Side-chain replacements in a minibinder designed against Asp3

The target is the accessory Sec system protein Asp3 from Micrococcales.

Target sequence: MRRGEIAIVRWGSPNSRASLYGSALTLKATGEIEVVNRLMPSGTTLQEWYSYTDYQSVRGAPSLPLLHHGKTYRIDAVIAATPADSVIFDVRYYDRFNGLLRTEVLYAPSRSFEYPADCHHYTIRLLNAGCDRLEFASFALLEVDEHGQQ

Starting minibinder sequence: MDFFEVAYDILMKLLKRGVPDEVLLALLAEVAKYIFKSLPPKTREKFVREDKKAFRKIVKELLEKHEKEEEKSSSSSSSHQ

Co-folded model of the target and the binder:
């Protein structure tokens, strides 16, 4: 366990909002995922993880933890994409009426974000940005330690 | 004229004008998705290769912009010690 680590997120169940365009998807015994498709259009959502369950929209328990408003978090991903940097994480923030507030792109290496004060729940997406092959083990969510609070 | 060359030029102009990163990526993605669905299978491979080139170029530009912004923030913070 690392300092500030609040969750480890694995690929999880198939997601109806994800589109893999006939990709070869392999689930290894370790829980690792390999996605291979050279013909997948960019911008495709490879996977989306949820922080909230709405029994009308989402099945199963959410895989993302609850976050505290105004605090800063980061994603530490154990992934390998071919070519390098061909996948992107983003965060989508929603209000209590499930209206999309905004989307924030998270750039390596920090992949940090501040949880907005008006956010009720959020999702994290992994997007195809020209990827031929992805190996995905997990990502960790960590609270960033705010030393010197400036 | 190649669609992706024109699209890339337009998106780079929008980037210079400060259009948010997620909007640029979403625009390219939605147009690419629409065209991909309309193509016969044999022409999809060529389209996807050009789509990948365009996306990779834009992501590279966005990453470079982000790195410059982080450098400025770090420099400002370090001056207070």
């Amino acid at each position: 366990m690392r300092r500030g680590e609040i969750a480890i997120v694995r690929w999880g169940s198939p997601n109806s909002r994800a589109s893999l365009y006939g990709s070869a998807l392999t689930l290894k015994a370790t829980g690792e995922i390999e996605v291979v498709n050279r013909l997948m259009p960019s911008g495709t959502t490879l996977q989306e993880w949820y922080s909230y369950t709405d029994y009308q929209s989402v099945r199963g328990a959410p895989s993302l933890p609850l976050l505290h408003h105004g605090k800063t978090y980061r994603i530490d991903a154990v992934i390998a994409a071919t070519p390098a940097d061909s996948v992107i994480f983003d965060v989508r923030y929603y209000d209590r009426f499930n209206g999309l507030l905004r989307t924030e792109v998270l750039y390596a290496p920090s992949r940090s974000f501040e949880y907005p004060a008006d956010c009720h729940h959020y999702t994290i997406r992994l997007l195809n940005a020209g990827c031929d092959r992805l190996e995905f083990a997990s990502f960790a969510l960590l609270e960033v330690d705010e030393h010197g609070q400036q | 004229m190649d669609f992706f060359e024109v699209a890339y030029d337009i998106l780079m102009k929008l980037l210079k004008r400060g259009v948010p990163d997620e909007v640029l990526l979403a625009l390219l993605a939605e147009v690419a998705k629409y065209i991909f669905k309309s193509l016969p299978p044999k022409t999809r491979e060529k389209f996807v290769r050009e789509d990948k080139k365009a996306f990779r170029k834009i992501v590279k530009e966005l990453l470079e912009k982000h790195e410059k912004e982080e450098e400025k923030s770090s420099s400002s913070s370090s001056s207070h010690q």

Every structure here is predicted, and every verdict on binding is computed from the modelled interface rather than measured.

The first variant carries His66Glu, in the binder's third helix, where the histidine rests against Tyr107 of the target. It ranks lower than the parent sequence. The glutamate forms a salt bridge with target Arg111, but both this position and binder Leu63 lose touch with Tyr107. The new charge pair probably does not repay the lost packing around the aromatic ring.

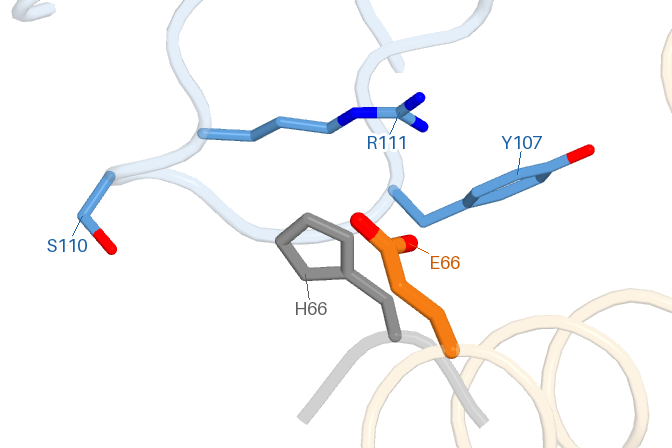
His66Glu near target Tyr107, Ser110 and Arg111, with the old side chain in gray, the new one in orange and target residues in blue. Here and below, any dashes link polar atoms that lie close in one sampled model; a bond that most other predictions lack is treated as absent in the text.

Glu22Leu/Leu63Lys/His66Asn alters a second-helix glutamate that lies against target Thr103, along with two third-helix residues touching target Tyr107. Predicted affinity decreases sharply. The variant cannot be placed reliably on the target, so its contacts are unknown and no single replacement can be blamed.

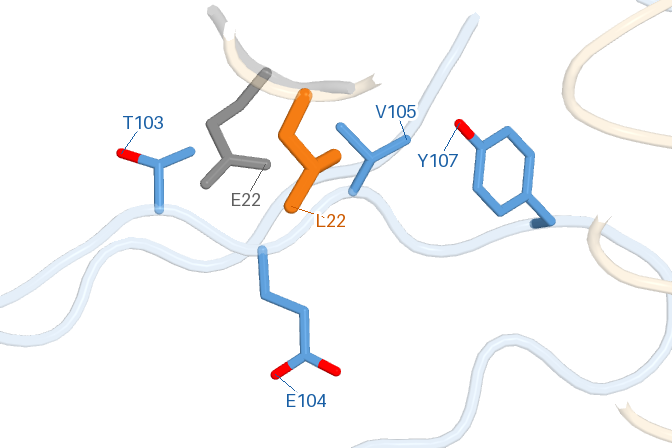
Glu22Leu beside target Thr103, Glu104, Val105 and Tyr107, with the variant superimposed on the pose of the parent sequence.

Glu22Gln/Lys52Pro/Leu63Ser changes two of the same positions and also Lys52 in the third helix. This lysine forms a salt bridge with target Asp132, hydrogen bonds to the backbone of target Arg38, and lies against Arg38 and Gly130. The variant is a much poorer predicted binder, with no dependable binding mode. Proline removes the charge and tends to disrupt helices, which makes it a plausible cause, although the other replacements may contribute.

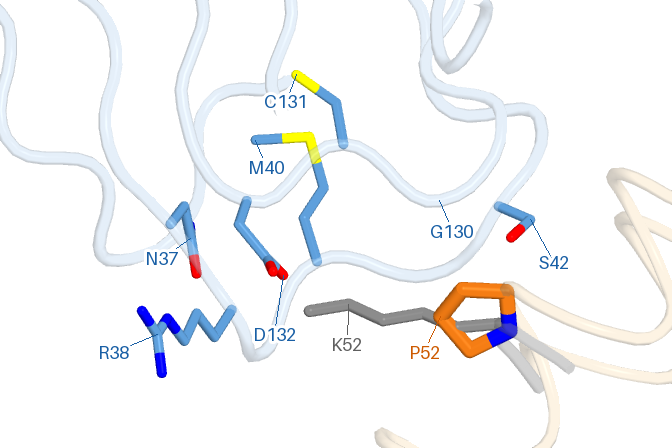
Lys52Pro with target Asn37, Arg38, Met40, Ser42, Gly130, Cys131 and Asp132.

Leu15Ile affects a residue in the first helix that makes no consistent contact with the target. The ranking is essentially unchanged, and the parent sequence is kept. Isoleucine also stays clear of the target. Elsewhere, binder Lys52 shifts its hydrogen bond from the backbone of target Arg38 to that of Asn37, and binder Phe36 takes over from Glu45 in touching target Leu39, with no evident net benefit.

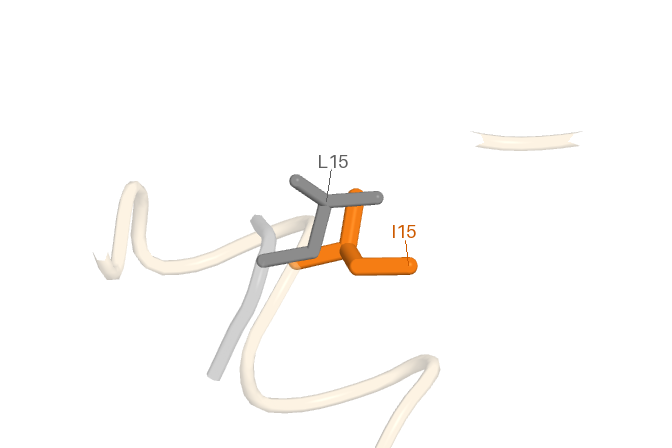
Leu15Ile, with no target residue near enough to be shown.

Glu45Gln/Asp51Leu/Arg56Tyr replaces three charged residues in the third helix. Glu45 touches target Leu39, and Asp51 hydrogen bonds to both the side chain and the backbone of target Ser42. Arg56 lies against target Pro83, hydrogen bonds to the Gly130 backbone and pairs with Asp132. This variant ranks far lower, and its position on the target is uncertain. Leucine cannot make the aspartate's hydrogen bonds and tyrosine lacks the arginine's charge, so several losses may be adding up.

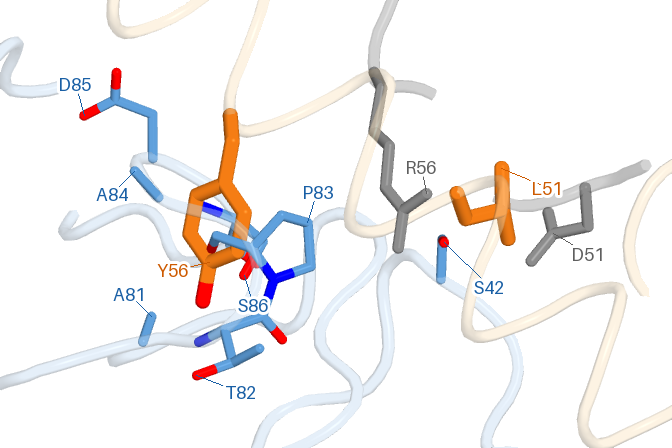
Arg56Tyr and Asp51Leu with target Ser42 and the stretch from Ala81 to Ser86, the variant being overlaid on the pose of the parent sequence.

Lys52Asp reverses the charge of the lysine that reaches target Asp132 and the Arg38 backbone. Predicted affinity decreases steeply, and no trustworthy complex emerges. Here a lone replacement is responsible. Aspartate probably repels Asp132 and cannot donate the hydrogen bond to the backbone, and proline likewise offered neither a positive charge nor a donor.

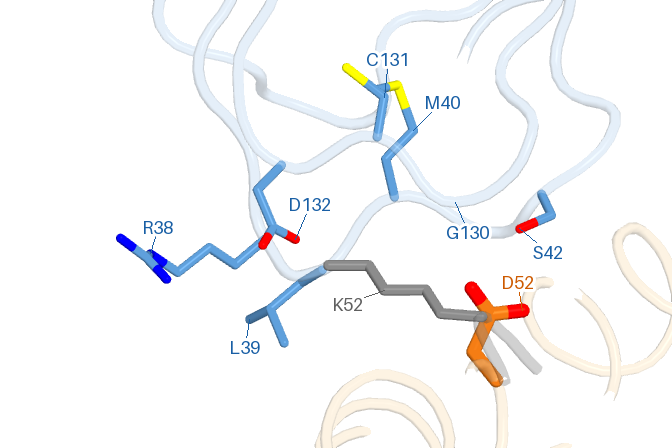
Lys52Asp, superimposed on the pose of the parent sequence, near target Arg38, Leu39, Met40, Ser42 and Gly130 to Asp132.

Asp21Glu/Asp51Ser changes the second-helix aspartate that touches and hydrogen bonds to target Tyr107, together with the aspartate that holds target Ser42. The result is a far poorer predicted binder that has no well-defined placement. Both replacements look mild, since glutamate keeps the charge and serine can still hydrogen bond. Hydrogen bonds depend on distance and angle, however, so a different reach at either site may be enough to break them.

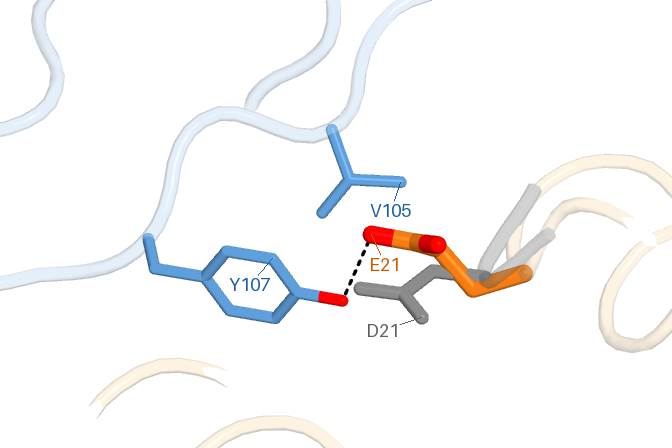
Asp21Glu next to target Val105 and Tyr107.

Leu25Arg changes a second-helix leucine that only grazes target Ile88 and Val105. The variant ranks much lower, and the prediction does not settle on a convincing complex. A large charged group is probably hard to accommodate beside these nonpolar residues. Even a position with little direct contact can restrict which side chains fit.

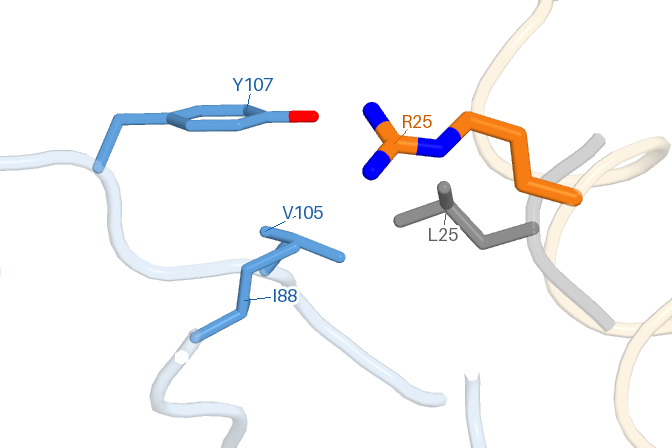
Leu25Arg facing target Ile88, Val105 and Tyr107.

In Asp21Ile/Phe55Asn/Leu62Phe, the original Asp21 and Leu62 both contact target Tyr107, while Phe55 in the third helix covers target Ser42, Gly43 and Ala129. A large decrease in predicted affinity follows, and the modelled arrangement is too uncertain to read. The loss of hydrogen bonding at 21, the smaller polar group at 55 and the added bulk at 62 could each play a part.

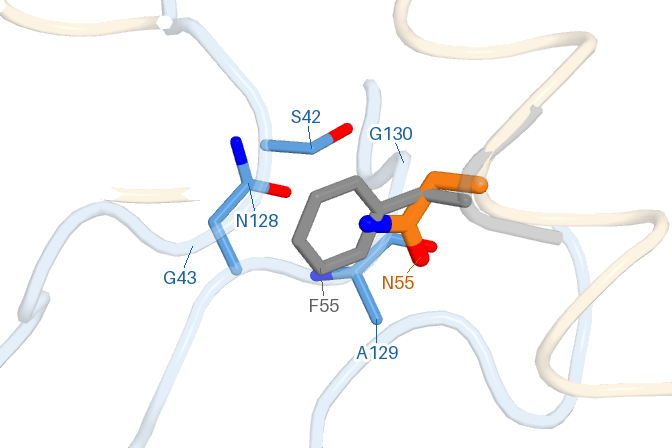
Phe55Asn among target Ser42, Gly43, Asn128, Ala129 and Gly130.

Glu45Lys/Asp51Ala/Leu62Lys alters third-helix residues that contact target Leu39, Ser42 and Tyr107, respectively. It falls far below the parent sequence in rank, without a credible docked structure. Alanine cannot supply the side-chain hydrogen bonds to Ser42. Every variant lacking Asp51 has fared badly, which suggests that it matters, but each also carries other replacements.

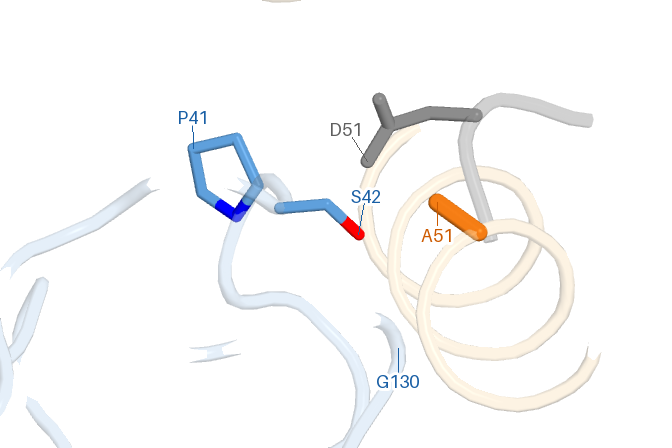
Asp51Ala near target Pro41, Ser42 and Gly130, with the variant placed on the pose of the parent sequence.

Leu25Phe/Phe36Tyr/His66Lys changes the leucine near target Ile88 and Val105, a second-helix phenylalanine resting on target Tyr21 and Pro41, and the histidine beside target Tyr107. This variant is a poorer predicted binder. Yet Phe25 now packs against Ile88, Val105 and Tyr107, while Tyr36 and Lys66 keep the partners of the residues they replace. The contacts do not explain the decline, and fuller packing evidently does not guarantee a higher rank.

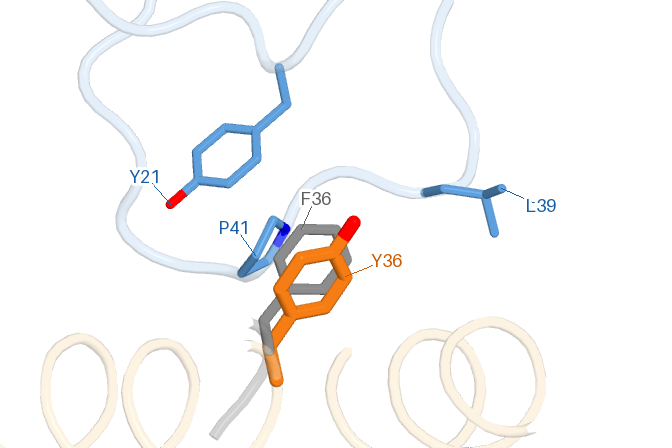
Phe36Tyr against target Tyr21, Leu39 and Pro41.

Arg56Tyr now appears alone, replacing the arginine that contacts target Pro83, Gly130 and Asp132. Predicted affinity decreases greatly. The tyrosine touches target Pro83 and Ser86 and hydrogen bonds to the Ala84 backbone, but the bonds to Gly130 and Asp132 disappear, and binder Lys52 no longer packs against target Arg38. A long, positive hydrogen-bond donor appears to suit this site better than a ring. This replacement could also account for much of the decline in Glu45Gln/Asp51Leu/Arg56Tyr.

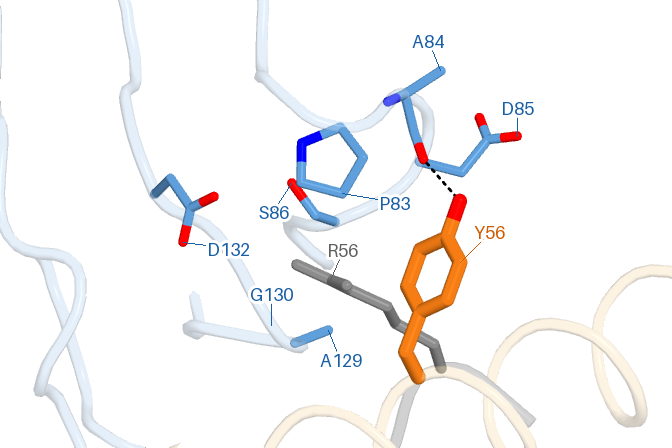
Arg56Tyr with target Pro83 to Ser86, Ala129, Gly130 and Asp132.

Asp21Gln puts a longer, neutral side chain in place of the aspartate bonded to target Tyr107. The variant ranks far lower and cannot be positioned with any certainty. Taken with the variants containing glutamate or isoleucine here, this suggests that the site prefers a short carboxylate to accept a hydrogen bond from the tyrosine. Only the glutamine is tested in isolation.

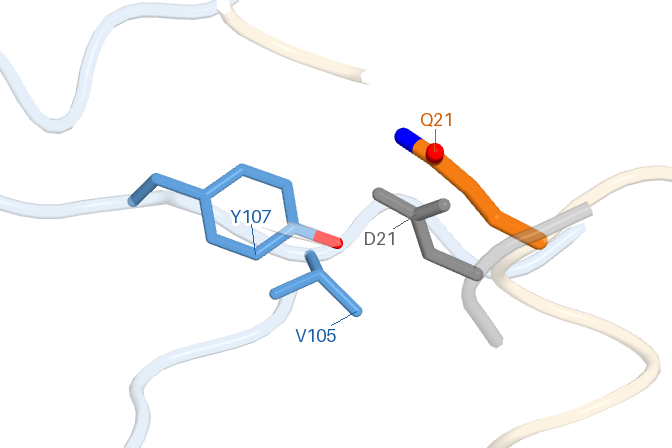
Asp21Gln alongside target Val105 and Tyr107.

Lys37Arg replaces a second-helix lysine that just brushes target Tyr21. The variant is a better predicted binder and becomes the parent sequence. Arginine hydrogen bonds to Tyr21, perhaps because its guanidinium group reaches farther and offers more bonding directions. In addition, binder Phe36 gains contact with target Leu39, Leu63 meets target Asp85, and Lys52 trades target Arg38 for the Asn37 backbone. Similar shifts at 36 and 52 brought no gain with Leu15Ile, making the new hydrogen bond a likelier contributor.

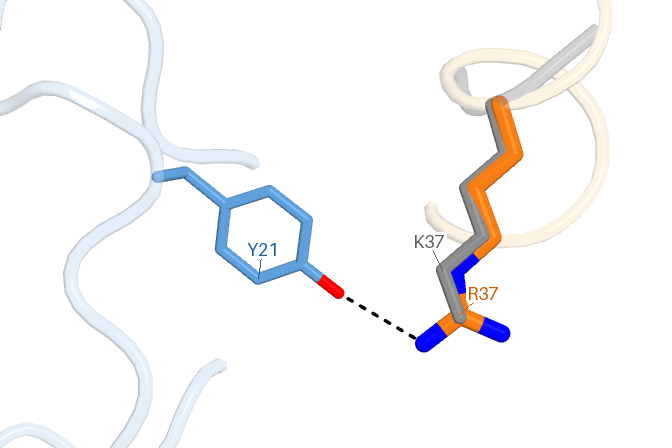
Lys37Arg and target Tyr21.

Lys33Leu/Leu63Arg changes a second-helix lysine lying on target Pro41 and the leucine that now touches target Asp85 and Tyr107. Predicted affinity increases, and both replacements enter the parent sequence. Leu33 stays on Pro41 and Arg63 on Tyr107. Binder Asp21 gains contact with target Val105 and Lys52 bonds to the target Cys131 backbone, although Arg37 loses its hydrogen bond and Arg56 its salt bridge. Leucine is a natural partner for a nonpolar proline ring, and arginine can lie along an aromatic ring near an acidic residue, but their contributions cannot be separated.

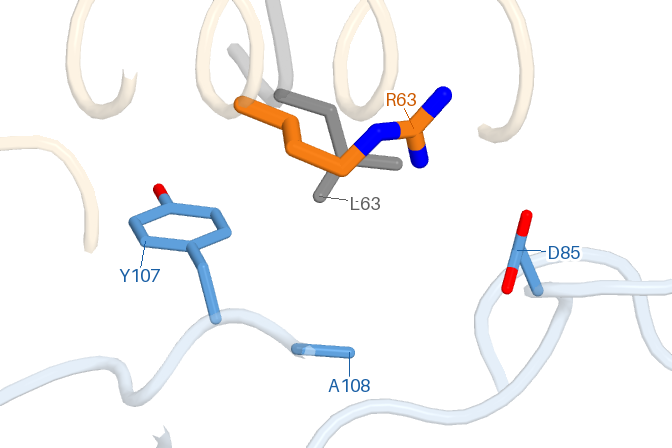
Leu63Arg with target Asp85, Tyr107 and Ala108.

Phe55Gln substitutes a polar amide for the ring covering target Ser42, Gly43 and Ala129. It ranks lower than the parent sequence. Glutamine touches target Ala129 and Gly130 but leaves Ser42 and Gly43, and binder Lys52 loses its bond to Cys131. Binder Arg56 regains its salt bridge and Leu25 packs against target Ile88, but these do not compensate. The patch probably prefers nonpolar cover, which also fits the result for the variant containing Asn55.

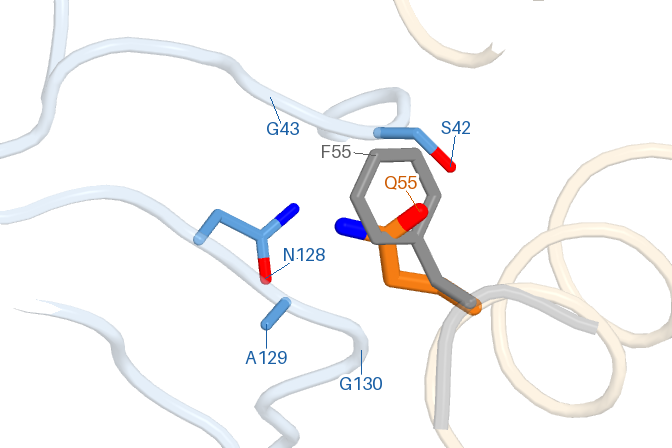
Phe55Gln near target Ser42, Gly43 and Asn128 to Gly130.

Met1Gly/Leu28Phe/Phe55Met changes that same phenylalanine, plus the N-terminal residue and a second-helix leucine, neither of which regularly contacts the target. This variant ranks higher, and all three replacements are carried forward. Met55 packs against target Ser42 and Ala129, Phe28 lightly touches Ser42, and Gly1 remains uninvolved, while binder Lys52 loses its hydrogen bond to target Cys131. Flexible methionine may preserve the nonpolar cover while leaving room for the new ring at 28, though the contacts do not clearly explain the gain or assign it to one replacement.

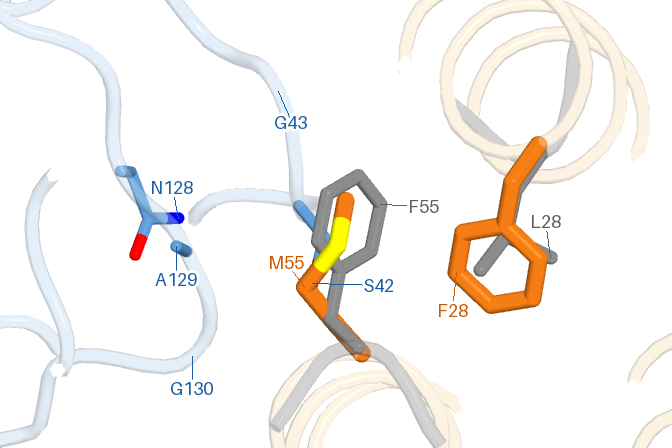
Phe55Met and Leu28Phe with target Ser42, Gly43, Asn128, Ala129 and Gly130.

Lys65His alters a third-helix residue with no lasting contact with the target. Predicted affinity stays about the same, and the parent sequence is retained. The histidine finds no partner either, so the position seems to contribute little to the interface.

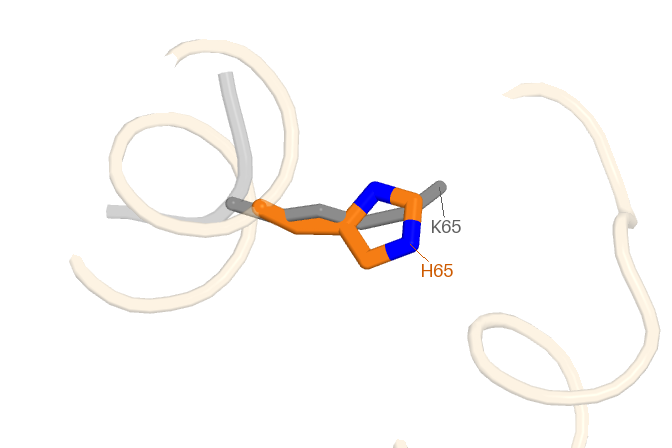
Lys65His, which has no target residue close enough to draw.

The best design overall combines Met1Gly/Leu28Phe/Lys33Leu/Lys37Arg/Phe55Met/Leu63Arg. It is a far better predicted binder than the starting minibinder, and its interface is modelled with confidence.

Final minibinder sequence: GDFFEVAYDILMKLLKRGVPDEVLLALFAEVALYIFRSLPPKTREKFVREDKKAMRKIVKELREKHEKEEEKSSSSSSSHQ

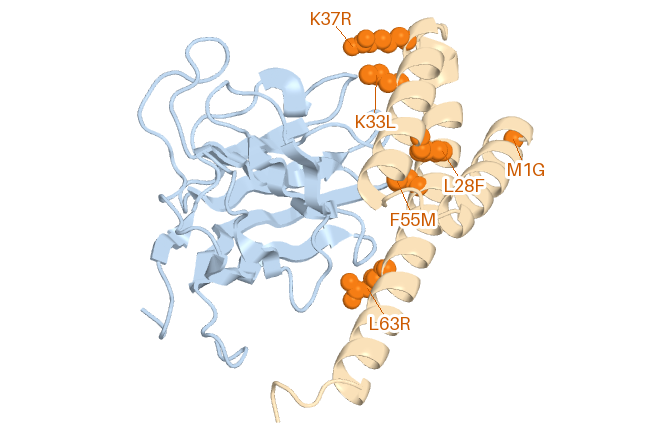
The whole final complex, with the target in pale blue, the binder in pale orange and the side chains that differ from the start as orange spheres.

Against Asp3, the predictions favor a binder whose second and third helices present precisely placed polar groups. Single replacements give the clearest support to the short acid Asp21 at target Tyr107, the positive Lys52 at target Asp132, and Arg56, which ends up against target Pro83 and bonded to the Gly130 backbone. Asp51 at target Ser42 also appears worth keeping. Arginine is favored at 37, although its bond to target Tyr21 does not persist.

Around these residues, the predictions favor nonpolar packing: binder Leu25 on target Val105, Ala29 on Gly43, Leu33 on Pro41, Phe36 on Tyr21, Leu39 and Pro41, Val48 on Leu39, Met55 on Ser42 and Ala129, and Val59 on Ile88. Target Tyr107 is best kept surrounded by binder Leu62, Arg63 and His66, with Arg63 also forming a salt bridge to target Asp85 in the final model. The predictions argue against lengthening and neutralizing Asp21, placing arginine at 25, reversing the charge at 52, putting a polar amide at 55 or tyrosine at 56, and giving up packing on Tyr107 for a salt bridge at 66.